The binder covers a patch of strands and loops on the bacterial co-chaperonin GroES, where nonpolar side chains and exposed backbone lie among charged residues.

Target sequence: MKLQPVNGRIVVRPFEAKEKTTGGIYLPDTAKEKLQEGKITAIAEDATDQVVVGDHVIYKEFAGTEVKIEGQDYVLLTEDDLLAKYEEVDKIPE

Starting sequence of the 92-residue minibinder: SEELRLIREAAFQRIRELANEILEKAEDLDFEAEQALKVAIRLAAKGKEERLQRQLNFLRRNFAHDPGDFAARLILEIIEAFREFLRKKAQQ

Predicted starting complex, target first:
């Protein structure tokens, strides 16, 4: 079964503990909230175009709705739930 | 003019429909590849050229050996970058 998000939702596959790289980054004004990381696997047609499939993103713990499909955990997030993404360096200009 | 605007809108819609038809025929795609192609079509339609290329590079790195004529040659390089974003529509 494949999960196609709608209504601006973004599907993220959370990283397992050994895949995480944040080291527990906290938001300055929200202190004590832990952050989660994952990879975007699907994006609704009406969602933000700031991210693409494959992006490594950071979002708040407990944001969105968790679902399990074929034994794999996913989280359905909105644009507001995404806090940051890791930037990849583009190819060297030719 | 209103007539020119309608012509552009029809061209955008037709190209988007063609890209989606080609994507629909590329069955047996990995789900993530299918999703990435859908995103690429949307980015091309909005003229988001840099993000489009990032999405295509993701596809090339991760799914280049997939069958289906590699998603119809990345949906004819997402229909020639949405016909070069309607020939740089602001450059008349």
């Amino acid at each position: 079964m494949k999960l196609q998000p709608v209504n601006g939702r973004i599907v993220v596959r959370p990283f397992e503990a050994k895949e995480k790289t944040t080291g527990g980054i906290y938001l300055p004004d929200t202190a004590k909230e832990k952050l989660q990381e994952g990879k975007i696997t699907a994006i609704a047609e009406d969602a933000t175009d700031q991210v693409v499939v494959g992006d490594h993103v950071i979002y708040k713990e407990f944001a969105g709705t968790e679902v399990k499909i074929e034994g794999q955990d996913y989280v359905l997030l909105t644009e507001d739930d995404l806090l940051a993404k890791y930037e990849e360096v583009d190819k060297i200009p030719e | 003019s209103e007539e020119l605007r309608l012509i552009r809108e029809a061209a955008f819609q037709r190209i988007r429909e063609l890209a989606n038809e080609i994507l629909e025929k590329a069955e047996d795609l990995d789900f993530e590849a299918e999703q990435a192609l859908k995103v690429a079509i949307r980015l091309a339609a909005k003229g988001k050229e840099e993000r489009l290329q990032r999405q295509l590079n993701f596809l090339r790195r991760n799914f280049a050996h997939d069958p289906g004529d590699f998603a119809a040659r990345l949906i004819l390089e997402i229909i020639e970058a949405f016909r070069e974003f309607l020939r740089k529509k602001a450059q008349q």

Binder helix 2 runs from target Lys2 and Gln4 past Ala42 and Ile43 to Glu45, while helix 3 follows the target from Asp49 through Val52 and Val53 to Asp55. All structures and binding effects here are computed estimates that experiments would have to confirm. Each step is compared with the parent sequence, the best design up to that point.

## Step 1

Arg42 to Ser, Gln55 to Leu and Asn57 to Thr together are predicted to bind far worse. In the parent, Arg42 hydrogen-bonds to the backbone of target Ala44 and Glu45, and Gln55 to that of target Val53, while Asn57 has no steady partner. Serine is short and leucine's side chain cannot hydrogen-bond, so both attachments may fail, though the variant has no reliable pose to inspect.

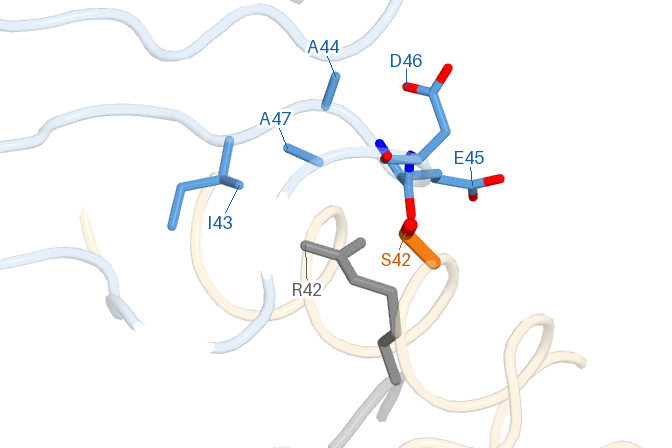
Arg42 to Ser overlaid on the parent's pose near target Ala44 and Glu45, with the old side chain gray, the new one orange and target residues blue. In every panel, a dashed line is a polar contact in that particular model; the text goes by what most predictions agree on, which may be fewer bonds.

## Step 2

With Lys38 to His, Lys46 to Val and Gln55 to Tyr, the design ranks far lower and its placement is uncertain. The parent's Lys38 hydrogen-bonds to target Gln4, and Lys46 grazes target Asp49. Tyrosine may be too bulky where Gln55 fits against target Val52 and Val53, but its effect is not isolated.

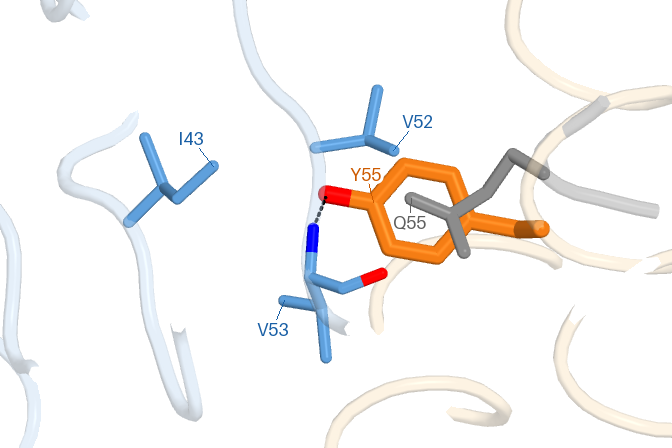
Gln55 to Tyr beside target Ile43, Val52 and Val53.

## Step 3

The combination of Lys38 to Ala, Arg42 to Met and Arg54 to Lys is expected to hurt. Alanine loses the hydrogen bond to target Gln4, and methionine only brushes the loop whose backbone Arg42 holds. Lys54 trades salt bridges with target Asp55 and Asp90 for one with Glu87. These polar losses plausibly outweigh new packing by binder Gln53 and Asn57 against target Ile92.

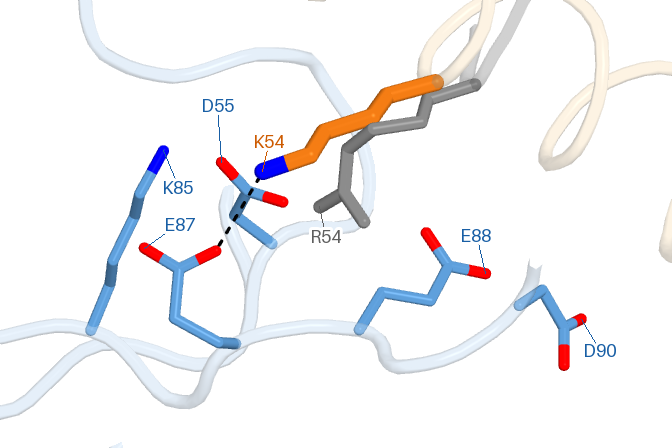
Arg54 to Lys among target Asp55, Lys85, Glu87 and Asp90.

## Step 4

Gln35 to Tyr, Lys46 to Asn and Gln55 to Thr are computed to be strongly unfavorable, leaving no dependable model of the complex. The parent's Gln35 rests on target Ala42 and hydrogen-bonds to target Gln4 and the Ile43 backbone. Replacing both glutamines removes backbone-binding amides from both helices, probably a greater loss than Lys46's light touch on target Asp49.

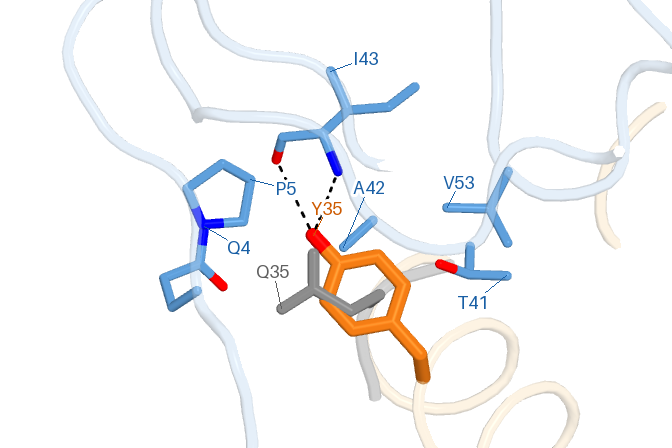
Gln35 to Tyr near target Gln4, Ala42 and Ile43.

## Step 5

Val39 to Ile, on helix 2, is predicted to bind worse. Valine nestles against target Ile43 and Val52, whereas the larger isoleucine only skims them. Binder Arg42 gains a salt bridge with target Asp49, but binder Lys38 loses its bond to target Gln4, suggesting that the extra carbon shifts how the helix sits.

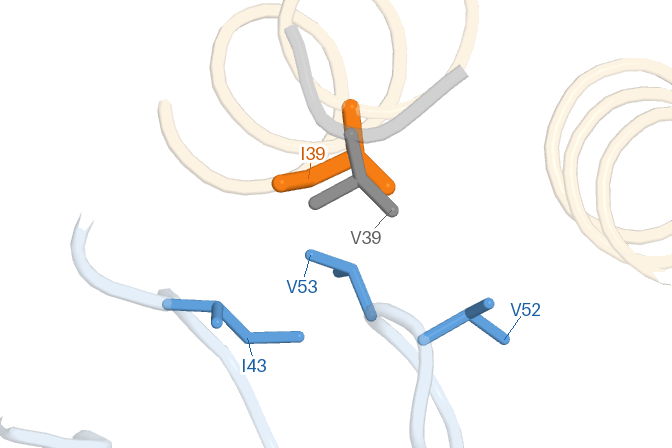
Val39 to Ile facing target Ile43, Val52 and Val53.

## Step 6

A variant carrying Glu32 to Arg, Arg42 to Ser and Phe58 to Val ranks lower. Glu32 and Phe58 both lean on target Val53, which their replacements hardly reach, and serine gives up the backbone bonds to target Ala44 and Glu45. Contacts appear at target Ile92 and Pro93, but apparently do not offset the thinner central interface.

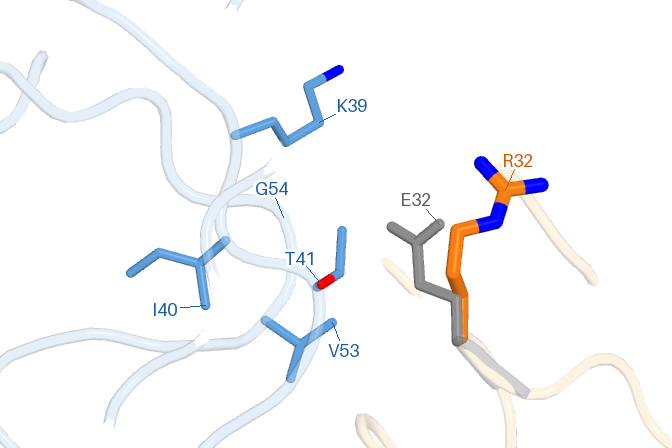
Glu32 to Arg near target Lys39, Thr41 and Val53.

## Step 7

Pairing Gln35 to Tyr with Arg54 to Asn is expected to hurt badly, and no trustworthy pose emerges. Tyrosine probably cannot reproduce glutamine's bonds to target Gln4 and Ile43, and neutral asparagine cannot form arginine's salt bridges with target Asp55 and Asp90. Either loss could dominate.

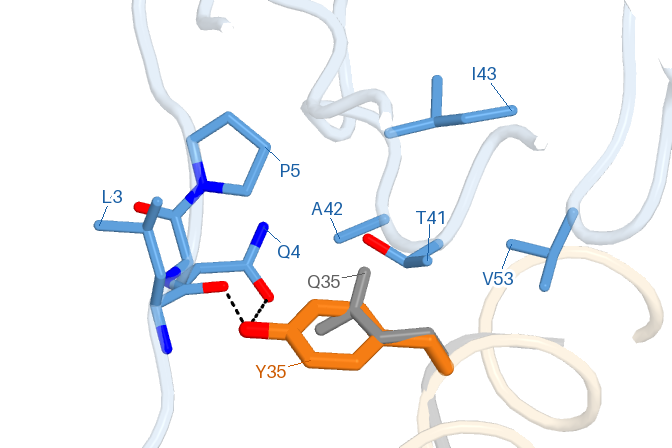
Gln35 to Tyr with target Leu3, Gln4, Ala42 and Ile43.

## Step 8

On its own, Ala36 to Phe ranks far lower. The alanine methyl on helix 2 lies directly against target Val53. The variant cannot be placed with confidence, and a likely reason is that a ring in this tight space holds the proteins apart.

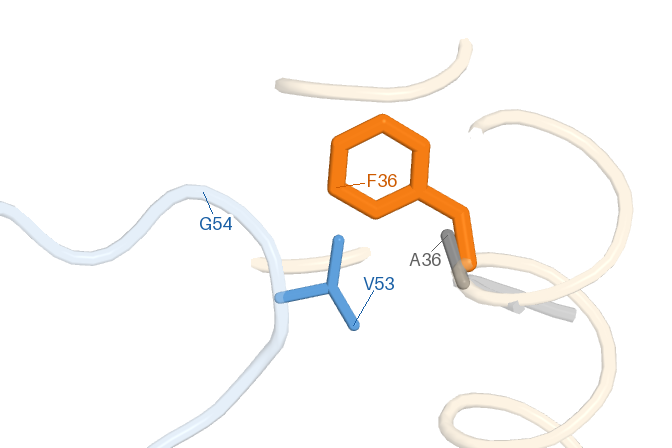
Ala36 to Phe beside target Val53 and Gly54.

## Step 9

Arg51 to Thr, on helix 3, is predicted to bind better. Arginine contacts target Asp49 and Gln50, with a hydrogen bond to the Asp49 backbone, but brings positive charge close to target Lys85. Threonine only grazes target Asp49 and Val52, and binder Arg54 now settles against that valine. Relief of repulsion or crowding may outweigh the lost bond. This variant becomes the parent sequence.

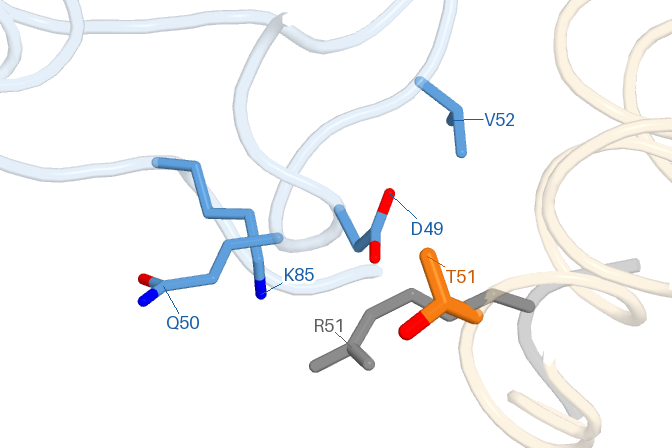
Arg51 to Thr near target Asp49, Gln50, Val52 and Lys85.

## Step 10

Gln55 to Ile is computed to be highly unfavorable, with no well-defined complex. Isoleucine might seem suited to target Val52 and Val53, but glutamine both packs there and hydrogen-bonds to the Val53 backbone. Every variant with Leu, Tyr, Thr or Ile here fares poorly, and this single substitution points to a need for glutamine's amide and unbranched stem.

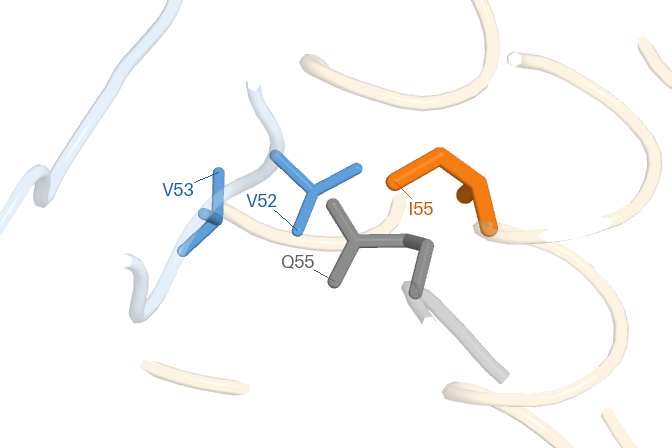
Gln55 to Ile overlaid on the parent's pose beside target Val52 and Val53.

## Step 11

Phe31 to Trp, Arg42 to Glu and Lys48 to Tyr give a design that ranks far lower and has no reliable placement. Arg42 pairs with target Asp49 and lies against target Glu45, so glutamate would probably be repelled. Tryptophan may also fit poorly where Phe31 meets target Lys2 and Leu3. Lys48, in a binder loop, makes only marginal contact with target Asp49.

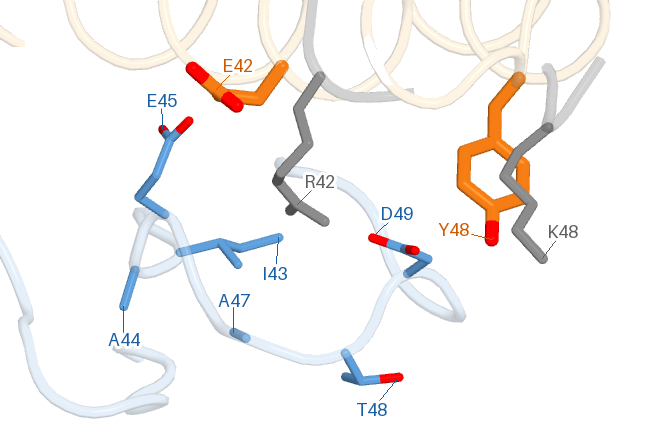
Arg42 to Glu and Lys48 to Tyr overlaid on the parent's pose near target Glu45 and Asp49.

## Step 12

Together, Arg54 to Met and Ala81 to Val are expected to help. Methionine removes a positive charge near target Lys85, but gives up bonds to target Gln50 and Asp55 and only brushes Val52 and Glu88. Binder Arg16 and Glu34 also lose salt bridges, and position 81 on helix 4 has no steady target contact with either side chain. The contacts do not readily explain the gain. Both substitutions enter the parent sequence.

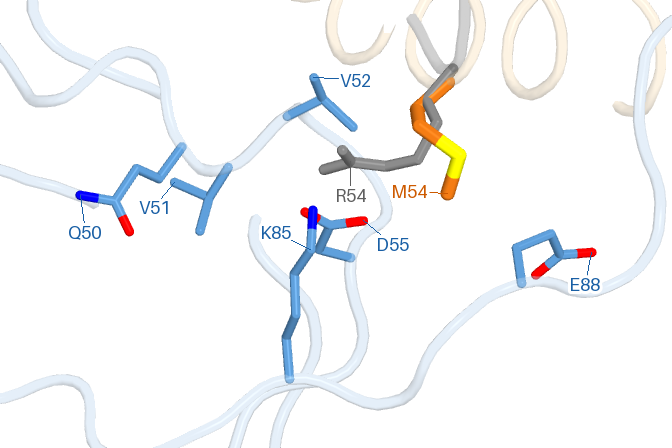
Arg54 to Met among target Val52, Asp55, Lys85 and Glu88.

## Step 13

With Met54 to Arg, Asn57 to Val and Arg61 to Asn, the design ranks higher. Arg54 recovers its salt bridge with target Asp55. Val57 drops asparagine's backbone bond to target Asp90 but packs along Asp90, Lys91 and Ile92, and binder Leu56 and Phe82 join it around that isoleucine. Asn61 replaces salt bridges to target Glu88 and Asp90 with a hydrogen bond to Asp90.

Better burial of target Ile92 is a plausible cause, although no substitution is tested separately. All three carry forward.

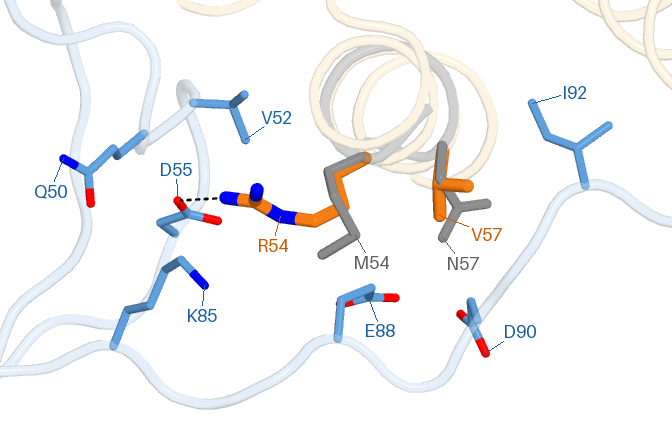
Met54 to Arg and Asn57 to Val with target Asp55, Lys85, Asp90 and Ile92.

## Step 14

Arg42 to Asn with Arg83 to Tyr is predicted to bind worse. Asn42 bonds to the backbone of target Glu45 but lacks the salt bridge to Asp49. On helix 4, Tyr83 still lies against target Pro93 and Glu94, without arginine's hydrogen bonds to their backbone. Binder positions 53, 56 and 83 also release target Ile92, so either site could account for the decline.

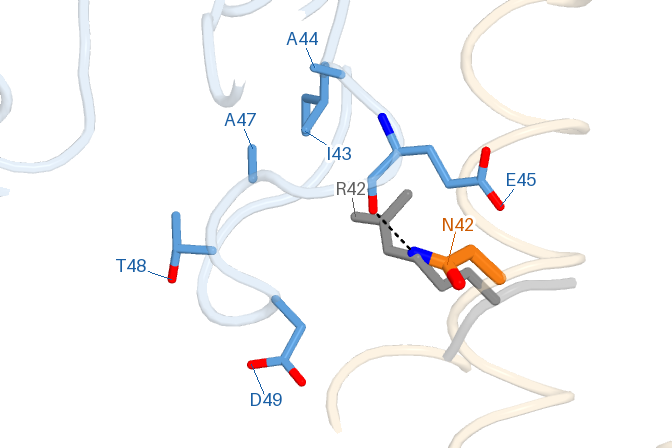
Arg42 to Asn near target Ala44, Glu45 and Asp49.

## Step 15

Arg54 to Val is computed to be unfavorable. Valine keeps contact with target Val52 and adds Glu88, but loses the salt bridge to Asp55. In this parent, that bridge may be worth the nearby positive charge of target Lys85. It does not appear essential, since the methionine variant of step 12 ranks higher than its own parent without it.

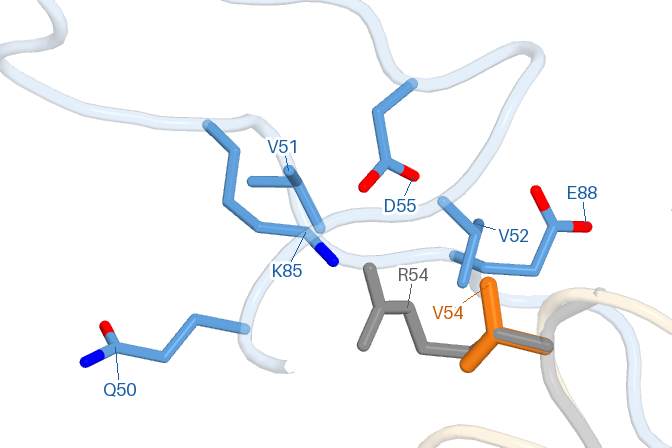
Arg54 to Val among target Val52, Asp55, Lys85 and Glu88.

## Step 16

Combining Gln35 to Phe, Arg54 to Met and Phe58 to Leu is expected to hurt greatly, and the binder's position becomes uncertain. Phenylalanine cannot make Gln35's hydrogen bonds to target Gln4 and Ile43, and leucine offers less surface than Phe58 to target Val53 and Gly54. Met54 forgoes the bridge to target Asp55 but is tolerated in step 12, so suspicion falls mainly on the other two.

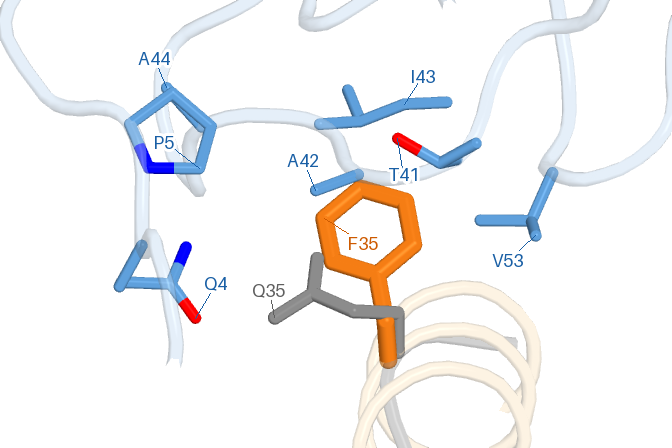
Gln35 to Phe overlaid on the parent's pose near target Gln4, Ala42 and Ile43.

## The resulting design

The best design comes from step 13 and ranks far higher than the start, with a confidently predicted interface. It carries Arg51 to Thr, Asn57 to Val, Arg61 to Asn and Ala81 to Val.

Final sequence: SEELRLIREAAFQRIRELANEILEKAEDLDFEAEQALKVAIRLAAKGKEETLQRQLVFLRNNFAHDPGDFAARLILEIIEVFREFLRKKAQQ

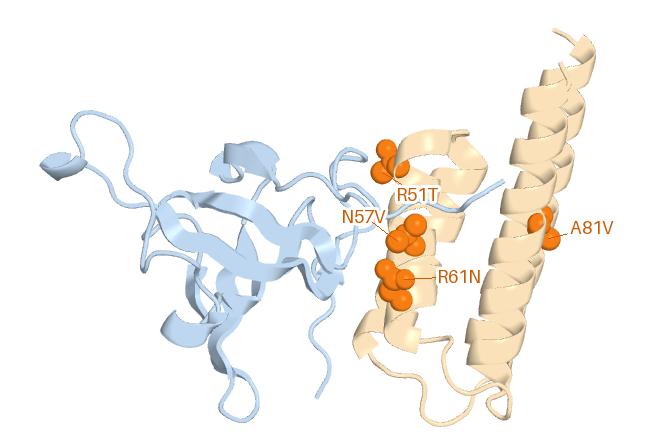
The whole final complex, with the target pale blue, the binder pale orange and side chains that differ from the start as orange spheres.

The predictions favor a binder that combines close packing with hydrogen bonds to the GroES backbone. At the center, that means glutamines at binder positions 35 and 55 to bond with target Ile43 and Val53, a small alanine at 36 and valine at 39. Phenylalanines at 31 and 58 supply flanking contact, though neither is varied alone.

At the edges, the favored design has Arg42 facing target Glu45 and Asp49, Arg54 reaching target Asp55, and a small, neutral threonine at 51. Binder Leu56, Val57, Ile79 and Phe82 give target Ile92 a nonpolar seat, while Asn61 and Arg83 hydrogen-bond to the target's tail on either side.

The predictions argue against added bulk at binder positions 36 and 39, aromatic or aliphatic replacements for the two glutamines, loss of the long, positive side chain at 42, and arginine at 51 beside target Lys85.